The target is an outer membrane immunogenic protein from Sphingomonas, possibly one domain of it: MRIFAATALALMASATPALAQDATFQGPRIEAVGGWDNVKSDGVSASGFVYGGAAGYDLQRGNLVVGVDGEITGTTTKKTFDLGTVKGGRDFYAGARIGYVVAPATLLYGKVGYDNSRVIARSGQLRDAENLDGVRVGGGIEHSFGHYYGKVEYRYTNASQDVIRHQVLAGVGYRF

The starting design is a 63-residue minibinder: ESLEEEAAELAEEILRRSGGSGEGVHVAAVVLSVVATFLDDGEDYDLAREILRAVRDFFRRRA

The predicted pose of the binder on its target:
Amino acid sequence: MRIFAATALALMASATPALAQDATFQGPRIEAVGGWDNVKSDGVSASGFVYGGAAGYDLQRGNLVVGVDGEITGTTTKKTFDLGTVKGGRDFYAGARIGYVVAPATLLYGKVGYDNSRVIARSGQLRDAENLDGVRVGGGIEHSFGHYYGKVEYRYTNASQDVIRHQVLAGVGYRF
Amino acid sequence: ESLEEEAAELAEEILRRSGGSGEGVHVAAVVLSVVATFLDDGEDYDLAREILRAVRDFFRRRA
């Protein structure tokens, strides 16, 4: 375990200086995100606040940027019924993005990936949670200022059991 | 020790060791944001602790 972690870090450090010195959107990144979340199922919808963090790694070749990322987010979205409440839980995302530099330090991108989101139903002392598999697509604009960047992103998730999620969020990130 | 306390301690360590640098502040903010999702969800605290350990190891190697 420790040897693998040290080896991975050393390899990333060795590769990063050779690539990152000439590219604005190159390398590993980490961000905090927050925004609006809307969940729809079978004619019922609810809205709330989405929040969390993400990490990714981008490669830039000219104006083209490709990368992978993962996200862990939560939400306050819930709906109360006569029998109890249904609330959104944690959301795990992993996927890829592709973008194009459309202006100095400004990236326009799209993304697609696998989403696994939890829905929690509660009635009195009874609690039941279910994990829903889905596909998330989205797009946004990212602006870099030094090692920091900001973004605004819209995304749509089509999950199992006819659950549809729309989100608009902003993020602030740091590129290593 | 609770997950909240573990996350707060890591965030404080990151800020202290980074001298309040922008990188340190940002990493601490992301840690707290991610832990908040686990606390709200109420499950997978073992995974949350693994993430905290990984972040701590990464940051300590950069210091």
């Amino acid at each position: 375990m420790r040897i693998f972690a040290a080896t991975a870090l050393a390899l990333m450090a060795s590769a990063t200086p050779a690539l990152a010195q000439d590219a604005t959107f190159q390398g590993p990144r980490i961000e905090a995100v927050g925004g609006w979340d809307n969940v729809k199922s079978d004619g019922v919808s609810a809205s709330g606040f989405v929040y969390g963090g993400a990490a990714g790694y981008d490669l830039q070749r000219g104006n083209l940027v490709v990368g992978v990322d993962g996200e862990i987010t939560g939400t306050t979205t819930k709906k109360t019924f006569d029998l109890g409440t249904v609330k959104g839980g944690r959301d795990f995302y992993a996927g890829a993005r592709i973008g194009y530099v459309v202006a100095p330090a400004t990236l326009l991108y799209g993304k697609v990936g696998y989403d696994n989101s939890r829905v929690i139903a509660r009635s009195g002392q009874l609690r039941d949670a279910e994990n829903l598999d889905g596909v998330r697509v989205g797009g946004g604009i990212e602006h870099s200022f030094g090692h920091y960047y900001g973004k605004v992103e819209y995304r749509y998730t089509n999950a199992s059991q006819d659950v549809i999620r729309h989100q608009v969020l902003a993020g602030v990130g740091y590129r290593f | 020790e609770s997950l909240e306390e573990e996350a707060a301690e890591l965030a404080e360590e990151i800020l202290r060791r980074s001298g309040g640098s922008g990188e340190g502040v940002h990493v601490a903010a992301v840690v707290l944001s991610v832990v908040a999702t686990f606390l709200d969800d109420g499950e997978d605290y073992d995974l949350a602790r693994e993430i905290l350990r990984a972040v701590r190891d990464f940051f300590r190697r950069r210091a």

The site lies mostly on the target's strands. The binder's second helix crosses a largely nonpolar surface that includes target I30, Y51, G52, I72 and F92. One end of this helix meets target Y148, Y174 and F176, while the acidic other end and the following loop face target K87, R90, R118 and R127. The binder's third helix also reaches target F92 and F176.

All structures and binding outcomes here are computed predictions, with no experiments behind them. Each step is compared with the reference, meaning the best design so far.

## Step 1: A36→E

What A36→E does, basically, is reduce predicted binding. Binder A36, on the second helix, rests against target Y51, and with glutamate there the binder cannot be placed reliably. A long, charged side chain may be awkward where alanine sits close to the ring. The starting design remains the reference.

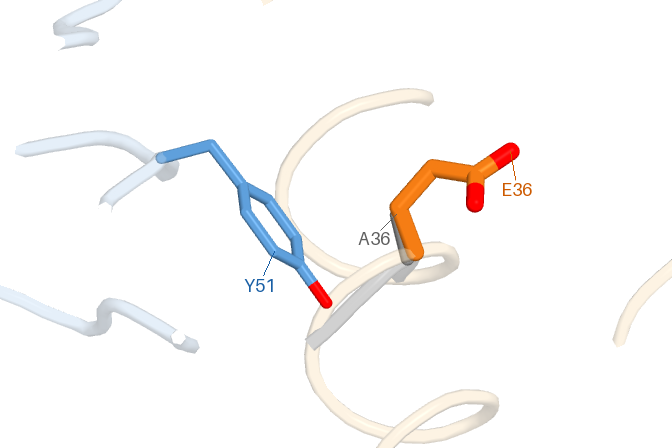
A36→E beside target Y51, with the variant overlaid on the earlier pose (old side chain gray, new one orange, target residues blue). These views use one predicted model apiece and draw its polar contacts as dashes; the description keeps to bonds found in a majority of the models.

## Step 2: S33→I

Predicted binding to the target under S33→I is greatly improved. Serine, midway along the second helix, touches only target G52, whereas isoleucine also reaches Y51. Glycine has no side chain, so it probably leaves a hollow that a larger nonpolar group can fill. This variant becomes the reference.

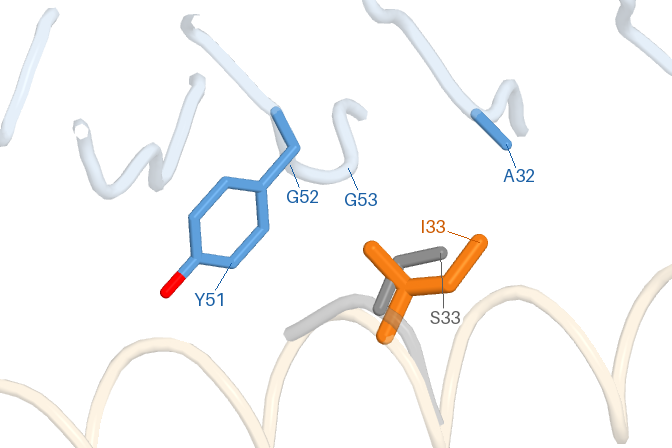
S33→I with target A32, Y51, G52 and G53.

## Step 3: V34→S, F38→W and R62→H

The effect of V34→S, F38→W and R62→H on modelled binding is strongly detrimental. In the reference, binder V34 contacts target G53 and I72, binder F38 contacts I72 and F92, and binder R62 leans on F176. The variant has no dependable pose. Serine may give up nonpolar packing and tryptophan may crowd the site, but no substitution can be blamed individually. None is kept.

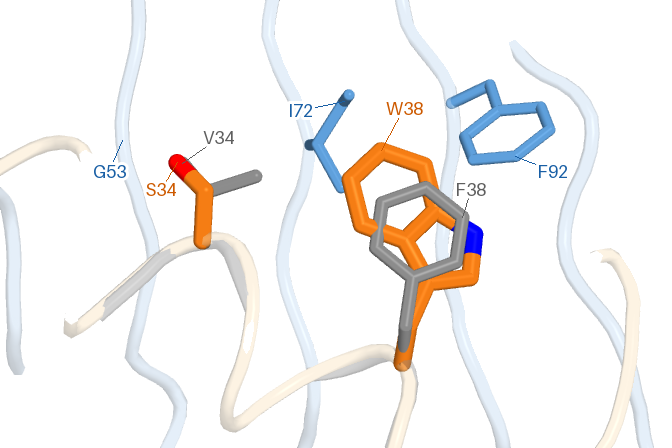
F38→W and V34→S overlaid on the earlier pose, near target G53, I72 and F92.

## Step 4: F38→Y, D41→L and F58→I

For the variant with F38→Y, D41→L and F58→I, predicted binding deteriorates sharply. Binder D41 normally forms a salt bridge with target R118 and a hydrogen bond to the backbone of R90, and leucine's side chain can do neither. Tyrosine adds a hydroxyl near target I72 and F92, and isoleucine replaces the ring that meets target F176. Any of these could contribute, and no trustworthy pose emerges to distinguish them. The reference stands.

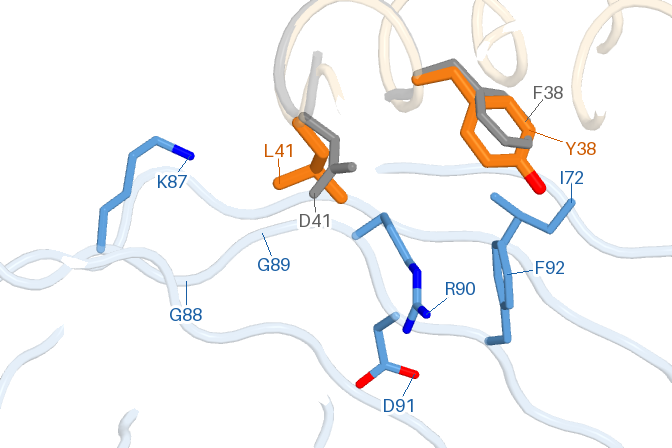
D41→L and F38→Y overlaid on the earlier pose, with target I72, K87, R90 and F92.

## Step 5: T37→I

Let's talk about T37→I. It is predicted to help binding to the target. Threonine, on the second helix, lies against target Y51, T73 and G74. Isoleucine keeps these partners and adds I72 and R90, although binder V34 loses touch with target G53. Both side chains branch near the backbone, so isoleucine plausibly preserves the fit while burying more nonpolar surface. It joins I33 in the reference.

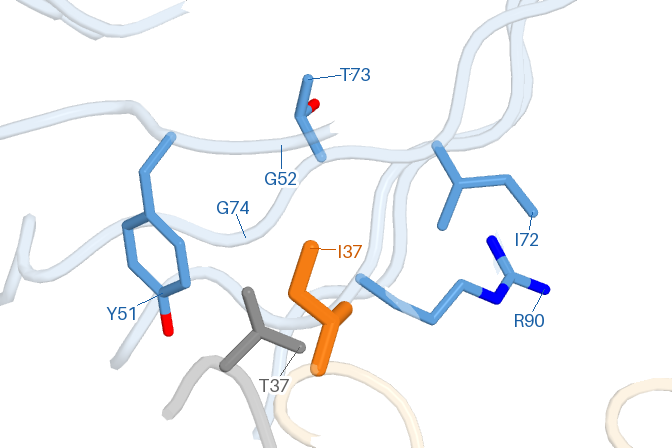
T37→I among target Y51, I72, T73, G74 and R90.

## Step 6: I33→N, I37→H and R62→Y

What I33→N, I37→H and R62→Y do together is greatly reduce predicted binding. In the current reference, binder I33 covers target G52, binder I37 sits between Y51 and R90, and binder R62 touches F176. The variant cannot be positioned with confidence. Making both isoleucines polar is a likely cause, though tyrosine's share is unknown. All three are discarded.

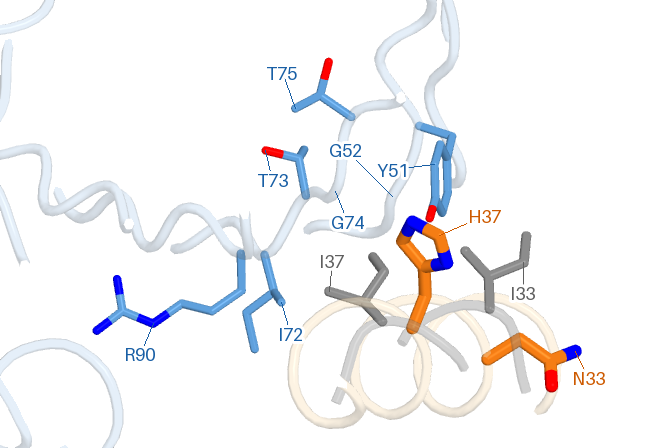
I37→H and I33→N overlaid on the earlier pose, with target Y51, G52, I72 and R90.

## Step 7: D44→E

Computed binding to the target under D44→E is essentially preserved. Binder D44, in the loop after the second helix, forms salt bridges with target R90 and R118. Glutamate retains both and also touches target F92. The shared negative charge seems to matter more than the added length, and the reference keeps D44.

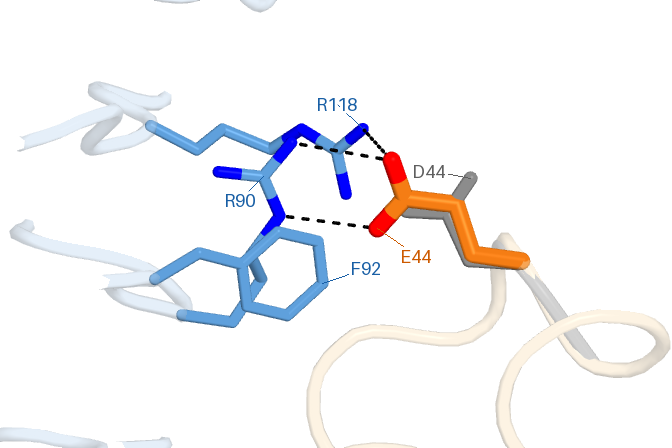
D44→E with target R90, F92 and R118.

## Step 8: D40→Q

The effect of D40→Q on predicted binding is severely detrimental. Binder D40, near the end of the second helix, pairs with the positive charge of target K87. With glutamine, no convincing bound arrangement is found. Glutamine is polar but neutral, which suggests that the charge is important, although its extra length could also play a part. D40 stays.

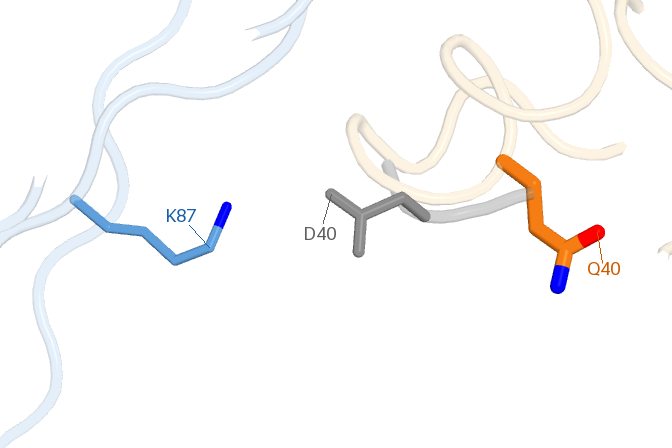
D40→Q beside target K87.

## Step 9: V30→Q

For the V30→Q variant, binding to the target is expected to deteriorate. Binder V30, on the second helix, sits against target I30, E31 and A32. Glutamine still touches I30 and A32, and forms a hydrogen bond to the backbone of E31. Some contacts appear elsewhere, but binder V34 loses target I72, and binder D44 loses its salt bridge to R90. The new hydrogen bond may not repay the cost of burying an amide among nonpolar neighbors. Valine is retained.

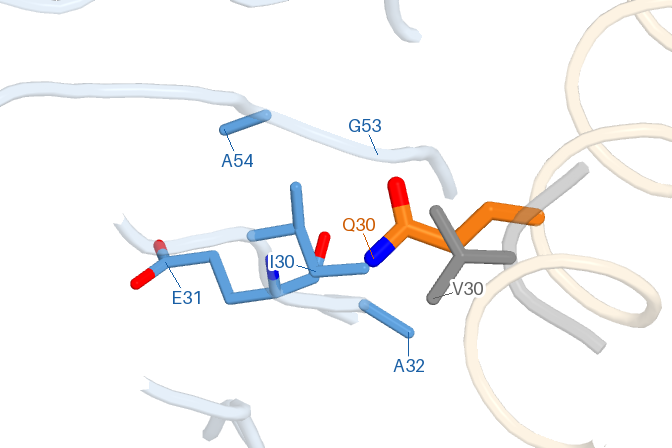
V30→Q with target I30, E31 and A32.

## Step 10: I33→H

Let's talk about I33→H. It badly hurts predicted binding. Isoleucine lies over target G52, whereas histidine makes no consistent contact with the target. Serine also fares much worse than isoleucine here, so this spot appears to need nonpolar bulk, which a polar ring supplies poorly. The reference keeps I33.

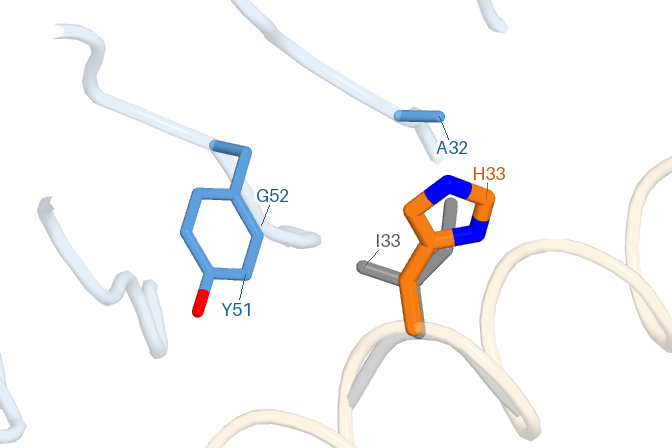
I33→H near target A32, Y51 and G52.

## Step 11: V34→F

What V34→F does, basically, is weaken modelled binding. Phenylalanine keeps valine's contact with target I72 and adds G53. Farther along the second helix, some new packing appears, but binder E23 loses its backbone hydrogen bond to target Y148, and binder H26 loses its bonds to the backbone of I30 and V172. The large ring may shift how the helix sits, so extra local contact need not mean a better overall fit. V34 stays.

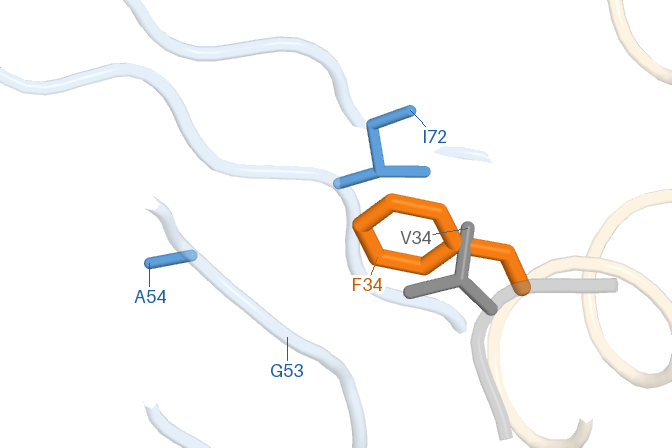
V34→F with target G53, A54 and I72.

## Step 12: H26→L, A36→E and L47→I

Predicted binding to the target under H26→L, A36→E and L47→I is improved. Early in the second helix, leucine gives up histidine's hydrogen bonds to the backbone of target I30 and V172 but stays against G173 and Y174. On the third helix, binder I47 keeps the contact with target F92 and drops that with A5. Binder E43 gains packing against target R127, while binder G22 loses its hydrogen bond to Y148.

These contacts do not readily explain the gain, and no single substitution can be credited. A36→E is unfavorable alone in step 1, but now neither alanine nor glutamate steadily touches the target, which may make it tolerable. All three enter the reference.

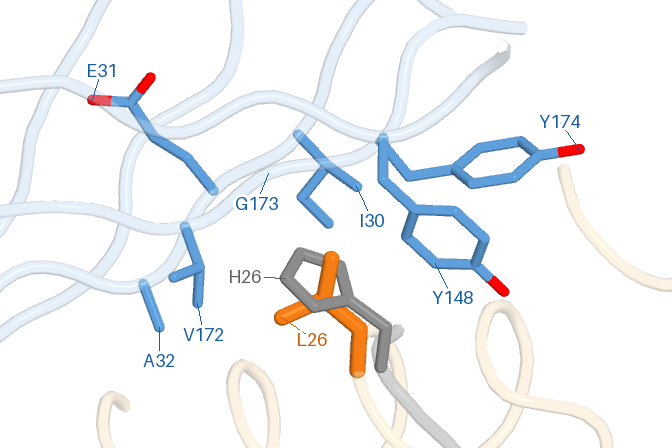
H26→L with target I30, Y148, V172, G173 and Y174.

## Step 13: D44→Y

The effect of D44→Y on computed binding is highly detrimental. Tyrosine lies against target R90 and R118 and forms hydrogen bonds with both, but aspartate's salt bridges are gone, as is binder E43's packing against target R127. Neutral contacts apparently cannot replace a negative charge beside these arginines. The substitution is dropped.

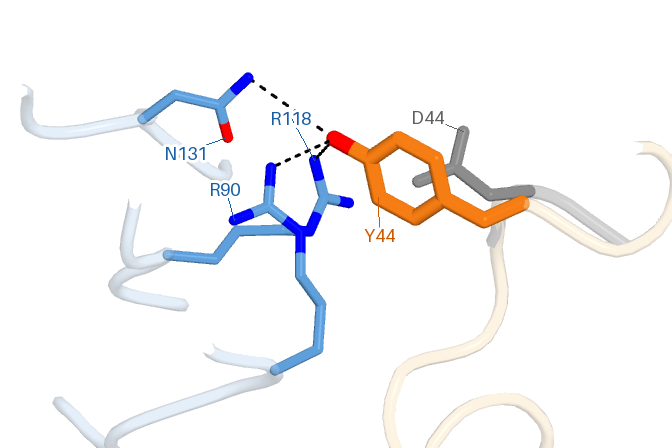
D44→Y with target R90, R118 and N131, the old binder overlaid on the new pose.

## Step 14: D41→W

For the D41→W variant, predicted binding deteriorates steeply. Tryptophan spreads over target G89, R90, R118 and I120, but the salt bridge to R118 and the hydrogen bonds to R90 and R127 disappear. Binder E43 also stops packing against target R118 and R127. As the leucine in step 4 hints, this end of the helix probably depends more on charge and hydrogen bonding than on bulk. D41 remains.

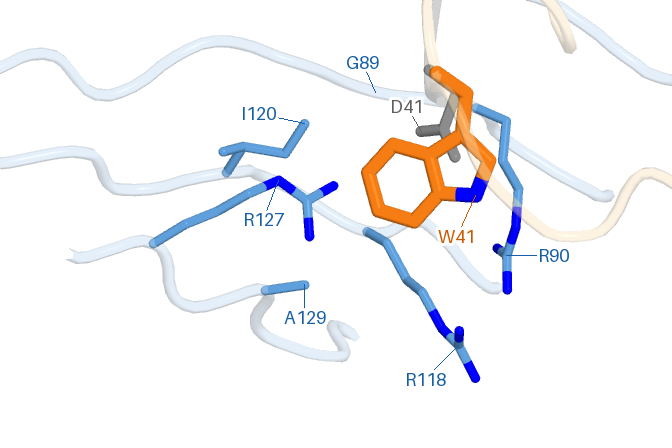
D41→W with target G89, R90, R118, I120 and R127, the old binder overlaid on the new pose.

## Step 15: D44→E

Let's talk about D44→E again, now in the updated reference. It leaves predicted binding about the same. Glutamate keeps the salt bridge to target R90 but this time loses the one to R118. An acid near these arginines seems sufficient even when the exact pairing varies. The reference is unchanged.

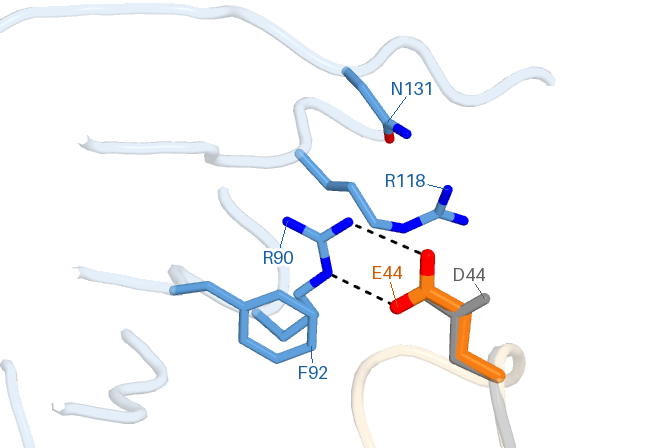
D44→E with target R90, F92 and R118, the old binder overlaid on the new pose.

## Step 16: G42→P, Y45→E and F58→I

What G42→P, Y45→E and F58→I do together is sharply reduce predicted binding. Binder positions 42, in the loop, and 45, on the third helix, make no lasting target contact before or after. Binder F58 touches target A13 and F176, and isoleucine holds neither. The binder's acids also suffer: D40 loses its salt bridge to target K87, D41 its hydrogen bond to R127, and E43 its packing against R118. Replacing flexible glycine with proline may reshape the loop, but the three effects cannot be separated. None is carried forward.

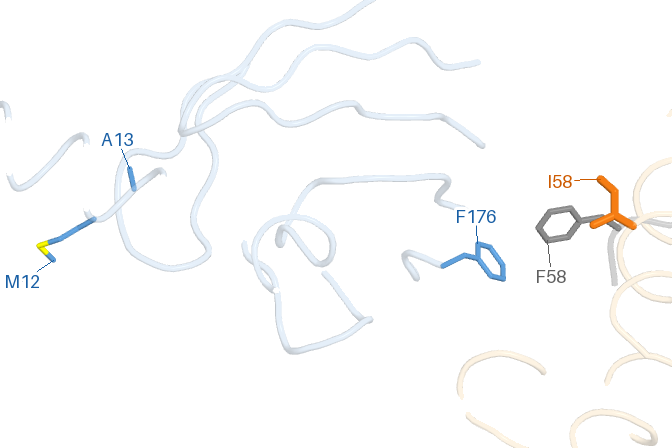
F58→I near target M12, A13 and F176.

## The resulting design

The best design is the reference from step 12, which carries H26→L, S33→I, A36→E, T37→I and L47→I and is predicted to bind far better than the start, with a confidently modelled interface.

Its sequence is: ESLEEEAAELAEEILRRSGGSGEGVLVAAVVLIVVEIFLDDGEDYDIAREILRAVRDFFRRRA

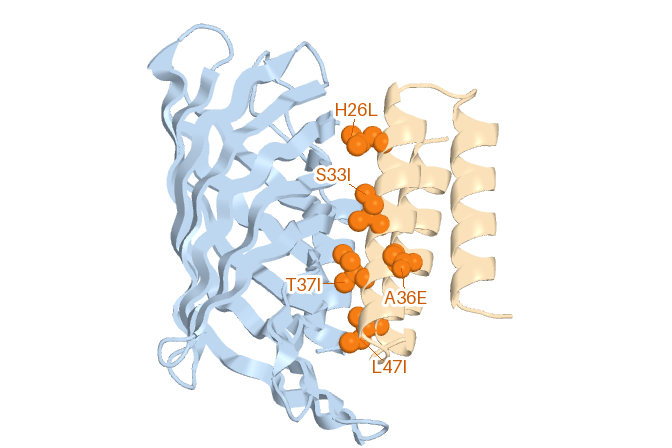
The whole final complex, with the target pale blue, the binder pale orange and side chains that differ from the start as orange spheres.

## What this target wants

The predictions favor a second helix with a nonpolar face of moderate bulk. The clearest evidence is for isoleucine at binder positions 33, over target G52, and 37, against target Y51 and I72. Valine suits binder positions 30 and 34. Binder L26, F38, I47, F58 and R62 extend the packing toward target F92, Y174 and F176, though these positions are tested only in combinations.

Opposite the target's basic patch, the predictions favor acids: binder D40 for target K87, binder D41 for R118, and either aspartate or glutamate at binder position 44 for R90. Binder E43, never varied, adds salt bridges to target R118 and R127. They disfavor neutral replacements at binder positions 40, 41 and 44, polar side chains at 30 and 33, and a large ring at 34, even when the substitution brings new contacts.